The target was a DUF2690 domain-containing protein from Streptomyces.

Target sequence: MGVLVVIAGAFYLTGGGGDDEARGGTKSPTPTAGTNQELPPGVKCSGDSCTGKDAENMGCSGDLVTTAETATVGTTVVEVRYSETCKAAWGRITQAAQGDEVQVSAGKAKQSGSITATGDTIAYTPMVAVKNAADAKACAILASGDQGCTE

Starting minibinder sequence: NNRFDRFREFFNNYLQKGLDGKRFFEALRREDLSAEERRELREKLIKYGERILRQIRDRLAEARRQGRRRAARRYARQLREFLELYRYFLAMLD

Predicted complex (target, then binder):
Amino acid sequence: MGVLVVIAGAFYLTGGGGDDEARGGTKSPTPTAGTNQELPPGVKCSGDSCTGKDAENMGCSGDLVTTAETATVGTTVVEVRYSETCKAAWGRITQAAQGDEVQVSAGKAKQSGSITATGDTIAYTPMVAVKNAADAKACAILASGDQGCTE
Amino acid sequence: NNRFDRFREFFNNYLQKGLDGKRFFEALRREDLSAEERRELREKLIKYGERILRQIRDRLAEARRQGRRRAARRYARQLREFLELYRYFLAMLD
Repeated sequence: MGVLVVIAGAFYLTGGGGDDEARGGTKSPTPTAGTNQELPPGVKCSGDSCTGKDAENMGCSGDLVTTAETATVGTTVVEVRYSETCKAAWGRITQAAQGDEVQVSAGKAKQSGSITATGDTIAYTPMVAVKNAADAKACAILASGDQGCTE
Repeated sequence: NNRFDRFREFFNNYLQKGLDGKRFFEALRREDLSAEERRELREKLIKYGERILRQIRDRLAEARRQGRRRAARRYARQLREFLELYRYFLAMLD
């Protein structure tokens, strides 16, 4: 019993304080769209410059991501993943199968991904730029023809 | 088990591709794995765990370079927490 680091199951890696910005650290202005000079550590895009980019590669995942919306189509789960820091969202589908697709949209902007390999159960879209998490919707389009979207 | 839930959150949040979370974490809970199954699961654990470690370490190093002390403390804490969980599950599969 020497360790009291048994942490409650509801550990938030994302969405916590949202205070990894440069608050009081440097005199730098807030990041501007299309540059990464003023961005938080490891973040490589913001807003429109994230469009079409991979969230993991751009540093928008991890403690910078929240699940803004979720829905289930059969046993398949579709999510809107959102980064306030990156001002971007993307879709993720899990418990899916070959031939299933995921789409994310925000206004006229759309990105898609699919499961192409046998045995794969996860796909995600590239990012779309959003001002708010509520601006994005994600849809699962299953090979069976079943469809469903987040609210 | 709180350890599984917290470990899963690291994976779900840091990895956007390449992890079948349900199958992987269901396998981590089983007590009837063969030696071969344990070896295969351990290989996946290492593959994905090292991707997560790399991301956290890179962000910590960048935060220190930028002089962003609050972010550096956050990533240092995440690194410690993830390493404890990662070592626990590696040992469980050994």

All structures and changes in binding described here were predicted by computation, and none was measured.

The first candidate had serine in place of the binder's Arg70, a helix 4 residue that only grazed target Asp19. Predicted affinity fell sharply. No reliable bound pose emerged, a loss that so faint a contact did not explain.

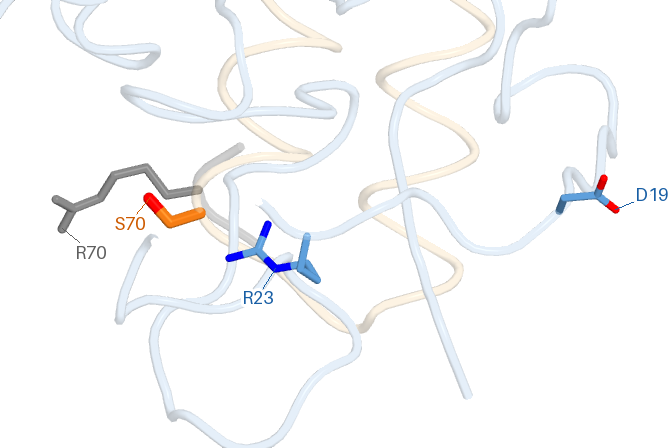
Serine in place of Arg70 near target Asp19 and Arg23, with the old side chain gray, the new one orange and target residues blue. Dashes in these pictures mark polar contacts in a single prediction; the text follows the consensus of the predictions, so the two can differ.

The next carried glutamate in place of Gln16, in the loop after helix 1. The glutamine packed against target Glu56, Ser61, Trp90 and Tyr124, and hydrogen-bonded to Trp90 and, through its backbone, to Glu56. The modelled interface deteriorated severely. The binder had no dependable placement, probably because a negative charge was poorly tolerated in a partly aromatic site beside Glu56.

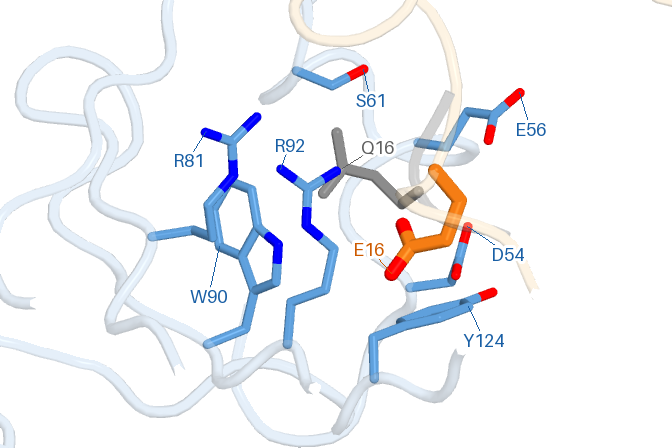
Glutamate in place of Gln16, overlaid on the earlier pose, with target Glu56, Ser61, Trp90 and Tyr124.

Arginine was then put in place of Glu62, which rested on target Pro41 from helix 3. This candidate ranked far worse and yielded no trustworthy pose. Another positive charge in an arginine-rich part of the binder may have been unfavorable.

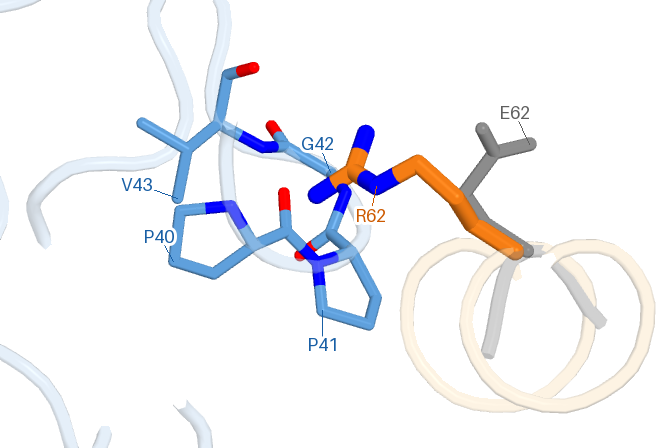
Arginine in place of Glu62, overlaid on the earlier pose, with target Pro40, Pro41 and Gly42.

One candidate combined glycine in place of loop residue Lys17 with glutamate in place of Arg23 in helix 2. The lysine had brushed target Glu56 and Tyr124, and the arginine target Gly119. Predicted affinity rose, and this became the best design so far. Gly17 made only light contacts and Glu23 no steady ones, but the binder shifted. Its Asn12 and Gln16 gained hydrogen bonds to target Arg92 and Arg81, respectively, while its Arg59 lost a salt bridge to target Asp63. Glycine may have let the loop settle, although the effects of the two changes could not be separated.

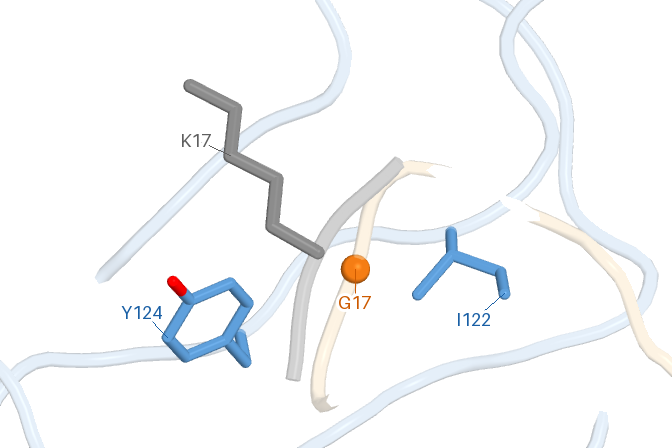
Glycine in place of Lys17, with target Ile122 and Tyr124.

On that background, arginine was tested in place of Asn13 in helix 1. The asparagine lay against target Gly62 and Val65 and shared a backbone-to-backbone hydrogen bond with Gly62. The result ranked much worse than the best design so far. No credible pose was found, suggesting that this close backbone approach could not accommodate a long, charged side chain.

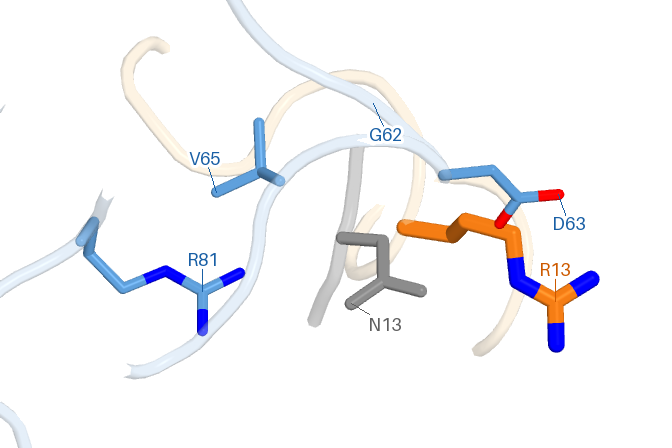
Arginine in place of Asn13, with target Gly62, Val65 and Arg81.

Another candidate had arginine in place of Leu19, a binder loop residue in marginal contact with target Ile122. Predicted affinity dropped steeply. The arginine was equally peripheral, but the binder moved, losing the newly gained bonds to target Arg81 and Arg92 and the packing of its Gln66 on target Pro41. The leucine may have supported the loop's shape.

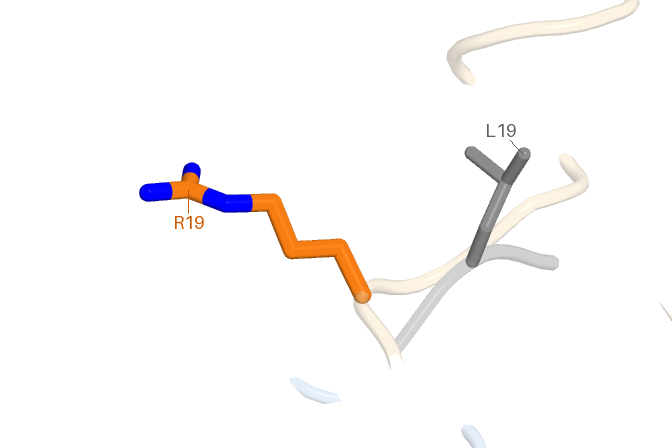
Arginine in place of Leu19, with no target residue near enough to show.

Leucine was introduced in place of Arg59 in helix 3, where the arginine packed on target Gly59 and hydrogen-bonded to the backbone of target Ser61. The modelled interface deteriorated greatly, leaving no convincing pose. Leucine presumably lacked the reach and hydrogen-bond donors needed to engage this target loop.

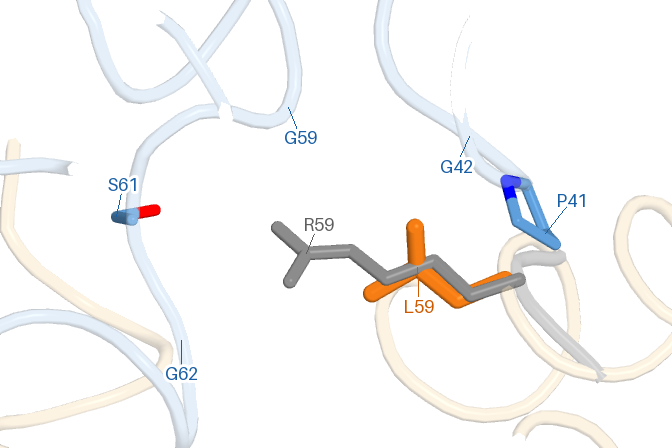
Leucine in place of Arg59, overlaid on the earlier pose, with target Gly59, Ser61 and Gly62.

Next came lysine in place of Tyr14 in helix 1. The tyrosine lay on target Gly62, and its backbone hydrogen-bonded to target Ser61. This candidate ranked far worse. Its position on the target was unresolved, perhaps because a flexible, charged chain could not replace a flat ring against the glycine or within the binder.

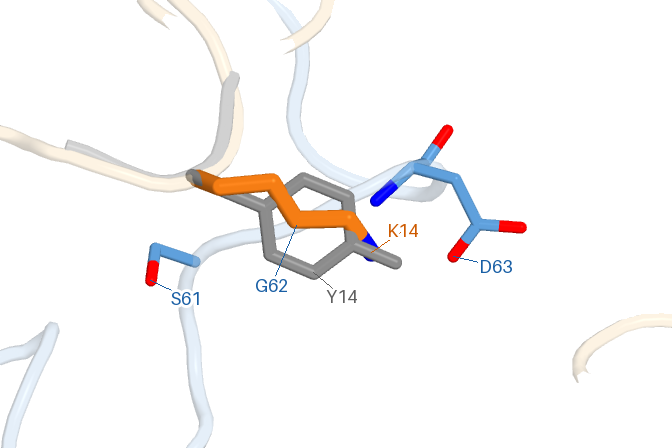
Lysine in place of Tyr14, overlaid on the earlier pose, with target Ser61, Gly62 and Asp63.

Tyrosine in place of Gly17 was paired with aspartate in place of Lys22 in helix 2. The glycine had lightly touched target Glu56, Ile122 and Tyr124, and the lysine target Gln95. Predicted affinity fell. Tyr17 hydrogen-bonded to target Asp54 and packed against it and Tyr124, while Asp22 stayed marginal. In the shifted pose, binder Arg59 recovered its salt bridge, but Gln16 lost its bond to target Arg81. The ring may have gained contacts at the expense of the loop's fit, though the charge reversal could also have contributed.

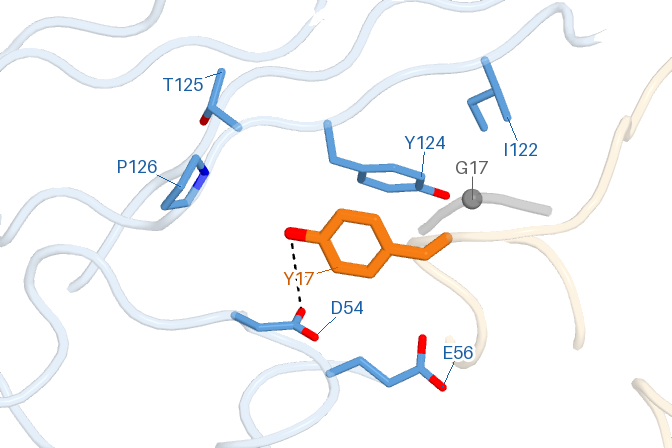
Tyrosine in place of Gly17, with target Asp54, Glu56, Ile122 and Tyr124.

A further candidate had leucine in place of both Gly17, with its light contacts, and Asp20, a loop residue resting on target Ile122. The modelled interface deteriorated markedly. With no reliable pose to inspect, crowding at position 17 and loss of a polar, potentially loop-stabilizing aspartate were both plausible causes.

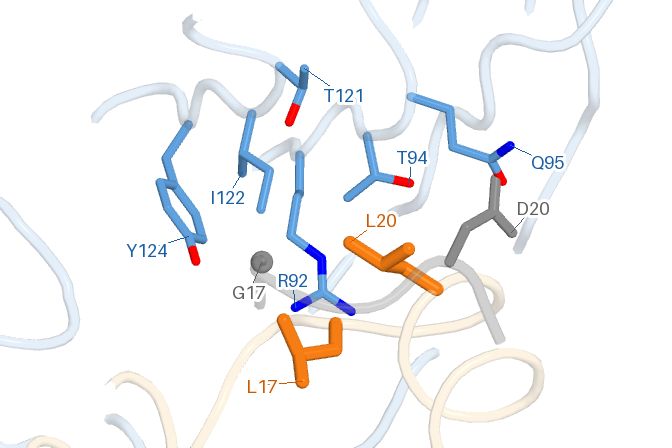
Leucines in place of Gly17 and Asp20, with target Gln95, Thr121, Ile122 and Tyr124.

In helix 3, asparagine in place of Arg51 was combined with valine in place of Glu62. The arginine formed a salt bridge with target Glu56, and the glutamate packed on target Pro41. The pair ranked much worse. Val62 kept its packing, but Asn51 scarcely reached Glu56. The binder also shifted, losing Leu15's backbone bond to target Arg92 and Gln66's contact with Pro41. The missing salt bridge was a likely cause, although it was not tested alone.

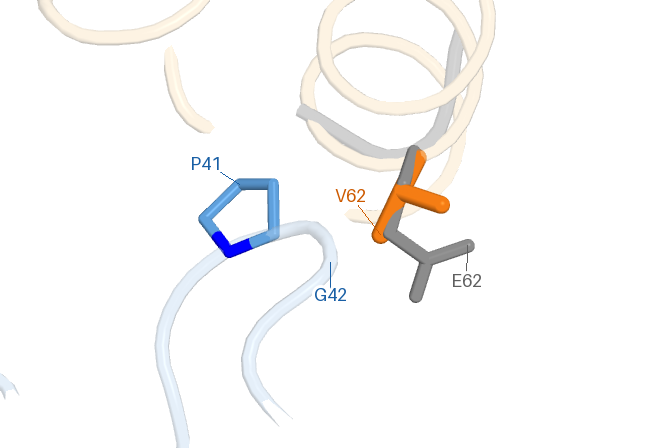
Valine in place of Glu62, with the old binder overlaid on the new pose, beside target Pro41 and Gly42.

Tryptophan was then tried in place of Arg59, the binder's link to target Gly59 and Ser61. Predicted affinity fell by a wide margin. The ring packed on target Gly42 and Gly59 but made no hydrogen bond, and binder Gln66 slipped off Pro41. As with leucine, nonpolar packing appeared unable to replace arginine's polar interactions.

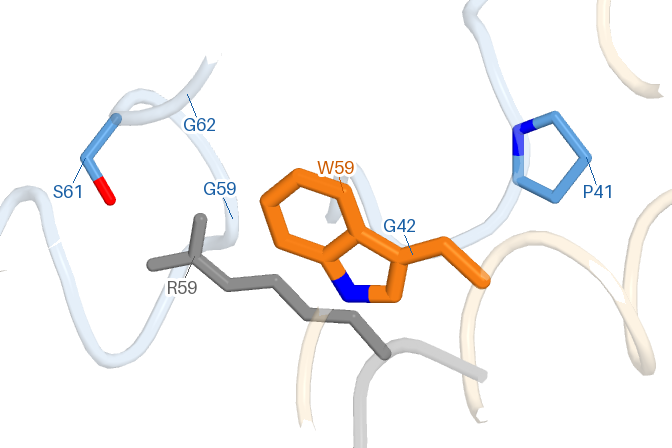
Tryptophan in place of Arg59, with target Pro41, Gly42, Gly59 and Ser61.

Another candidate had tryptophan in place of Tyr14, the ring lying on target Gly62 beside a backbone bond to Ser61. The modelled interface improved, making this the best design so far. Trp14 kept the packing without that bond. As the pose adjusted, binder Glu23 came to rest on target Thr121, and binder Arg59 and Arg68 bonded to the backbones of target Gly59 and Leu39, respectively. Taken with the lysine result, this suggested that a broad aromatic side chain helped seat the binder.

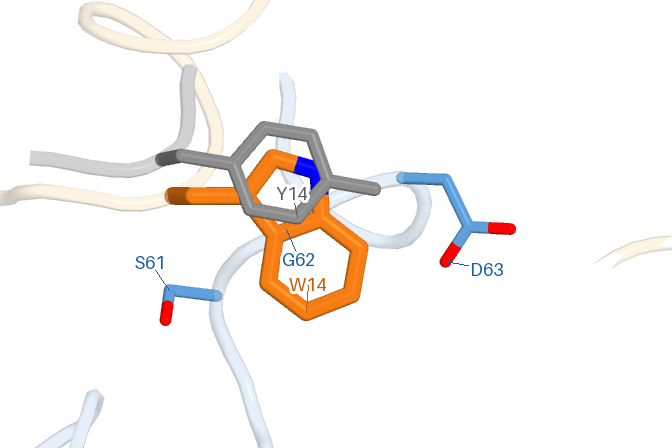
Tryptophan in place of Tyr14, with target Ser61, Gly62 and Asp63.

To this design were added glutamate in place of Asp58 and arginine in place of Ala61, at helix 3 positions without steady target contacts. The candidate ranked better and became the best design so far. Neither new residue engaged the target consistently. Binder Glu62 gained packing on target Gly42 and binder Arg68 bonded to the backbone of target Glu38, while packing of Lys22 on target Gln95 and Gln78 on target Asp63 was lost. The benefit was probably indirect, perhaps from a steadier helix, and could not be assigned to either change.

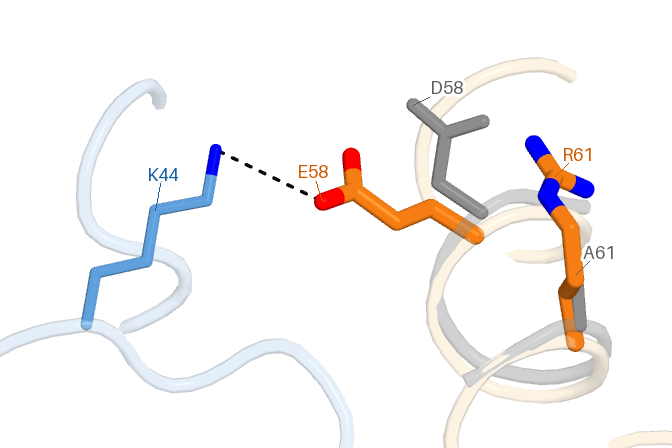
Glutamate in place of Asp58 and arginine in place of Ala61, with target Lys44.

In the binder's first loop, tyrosine in place of Leu15 was paired with glutamate in place of Leu19. Leu15's backbone bonded to target Arg92, while Leu19 grazed target Ile122. Predicted affinity declined sharply. Tyr15's backbone bonded to target Tyr124 instead, and Glu19 made only faint contacts. Despite new packing elsewhere, binder Asn12 lost its bond to Arg92 and binder Gln66 its bond to target Leu39. Either change may have distorted the loop.

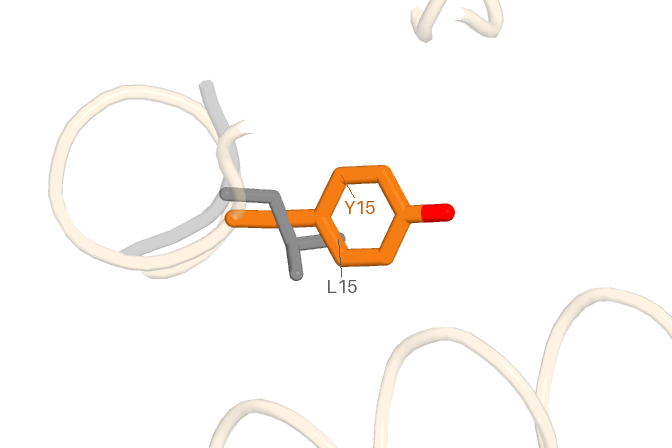
Tyrosine in place of Leu15, with the old binder overlaid on the new pose and no target residue near enough to show.

The best design overall carried Trp14, Gly17, Glu23, Glu58 and Arg61. It ranked far better than the start, and its interface was predicted with confidence.

Final sequence: NNRFDRFREFFNNWLQGGLDGKEFFEALRREDLSAEERRELREKLIKYGERILRQIRERLREARRQGRRRAARRYARQLREFLELYRYFLAMLD

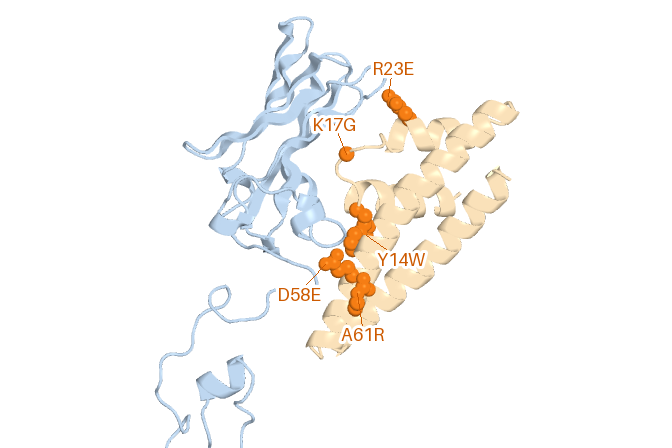
The final complex, with the target pale blue, the binder pale orange and side chains that differ from the start as orange spheres.

Overall, the predictions favored a close-fitting binder segment from Asn12 to Gln16, with hydrogen bonds to target Arg81 and Arg92. They favored a compact asparagine at position 13 and a large aromatic at 14, both against target Gly62, and a neutral glutamine at 16 among target Glu56, Ser61, Trp90 and Tyr124. The best designs had glycine at 17 and kept leucine at 15 and 19.

The target's acidic residues were best met by basic and polar side chains. Binder Arg51 and Gln55 engaged Glu56, while Arg59, Arg74, Tyr75 and Gln78 engaged Asp63, with Arg59 also bonding to nearby target backbone. Binder Glu62, Ala63, Gln66 and Arg68 packed around target Pro41. Several of these positions were never varied.

The predictions disfavored glutamate at 16, positive charge at 13, 14 or 62, charged residues at 19, hydrophobic replacements for Arg59 and serine at 70. Bulky residues at 17 and the loss of Arg51 also fared poorly, though only in combination with other changes.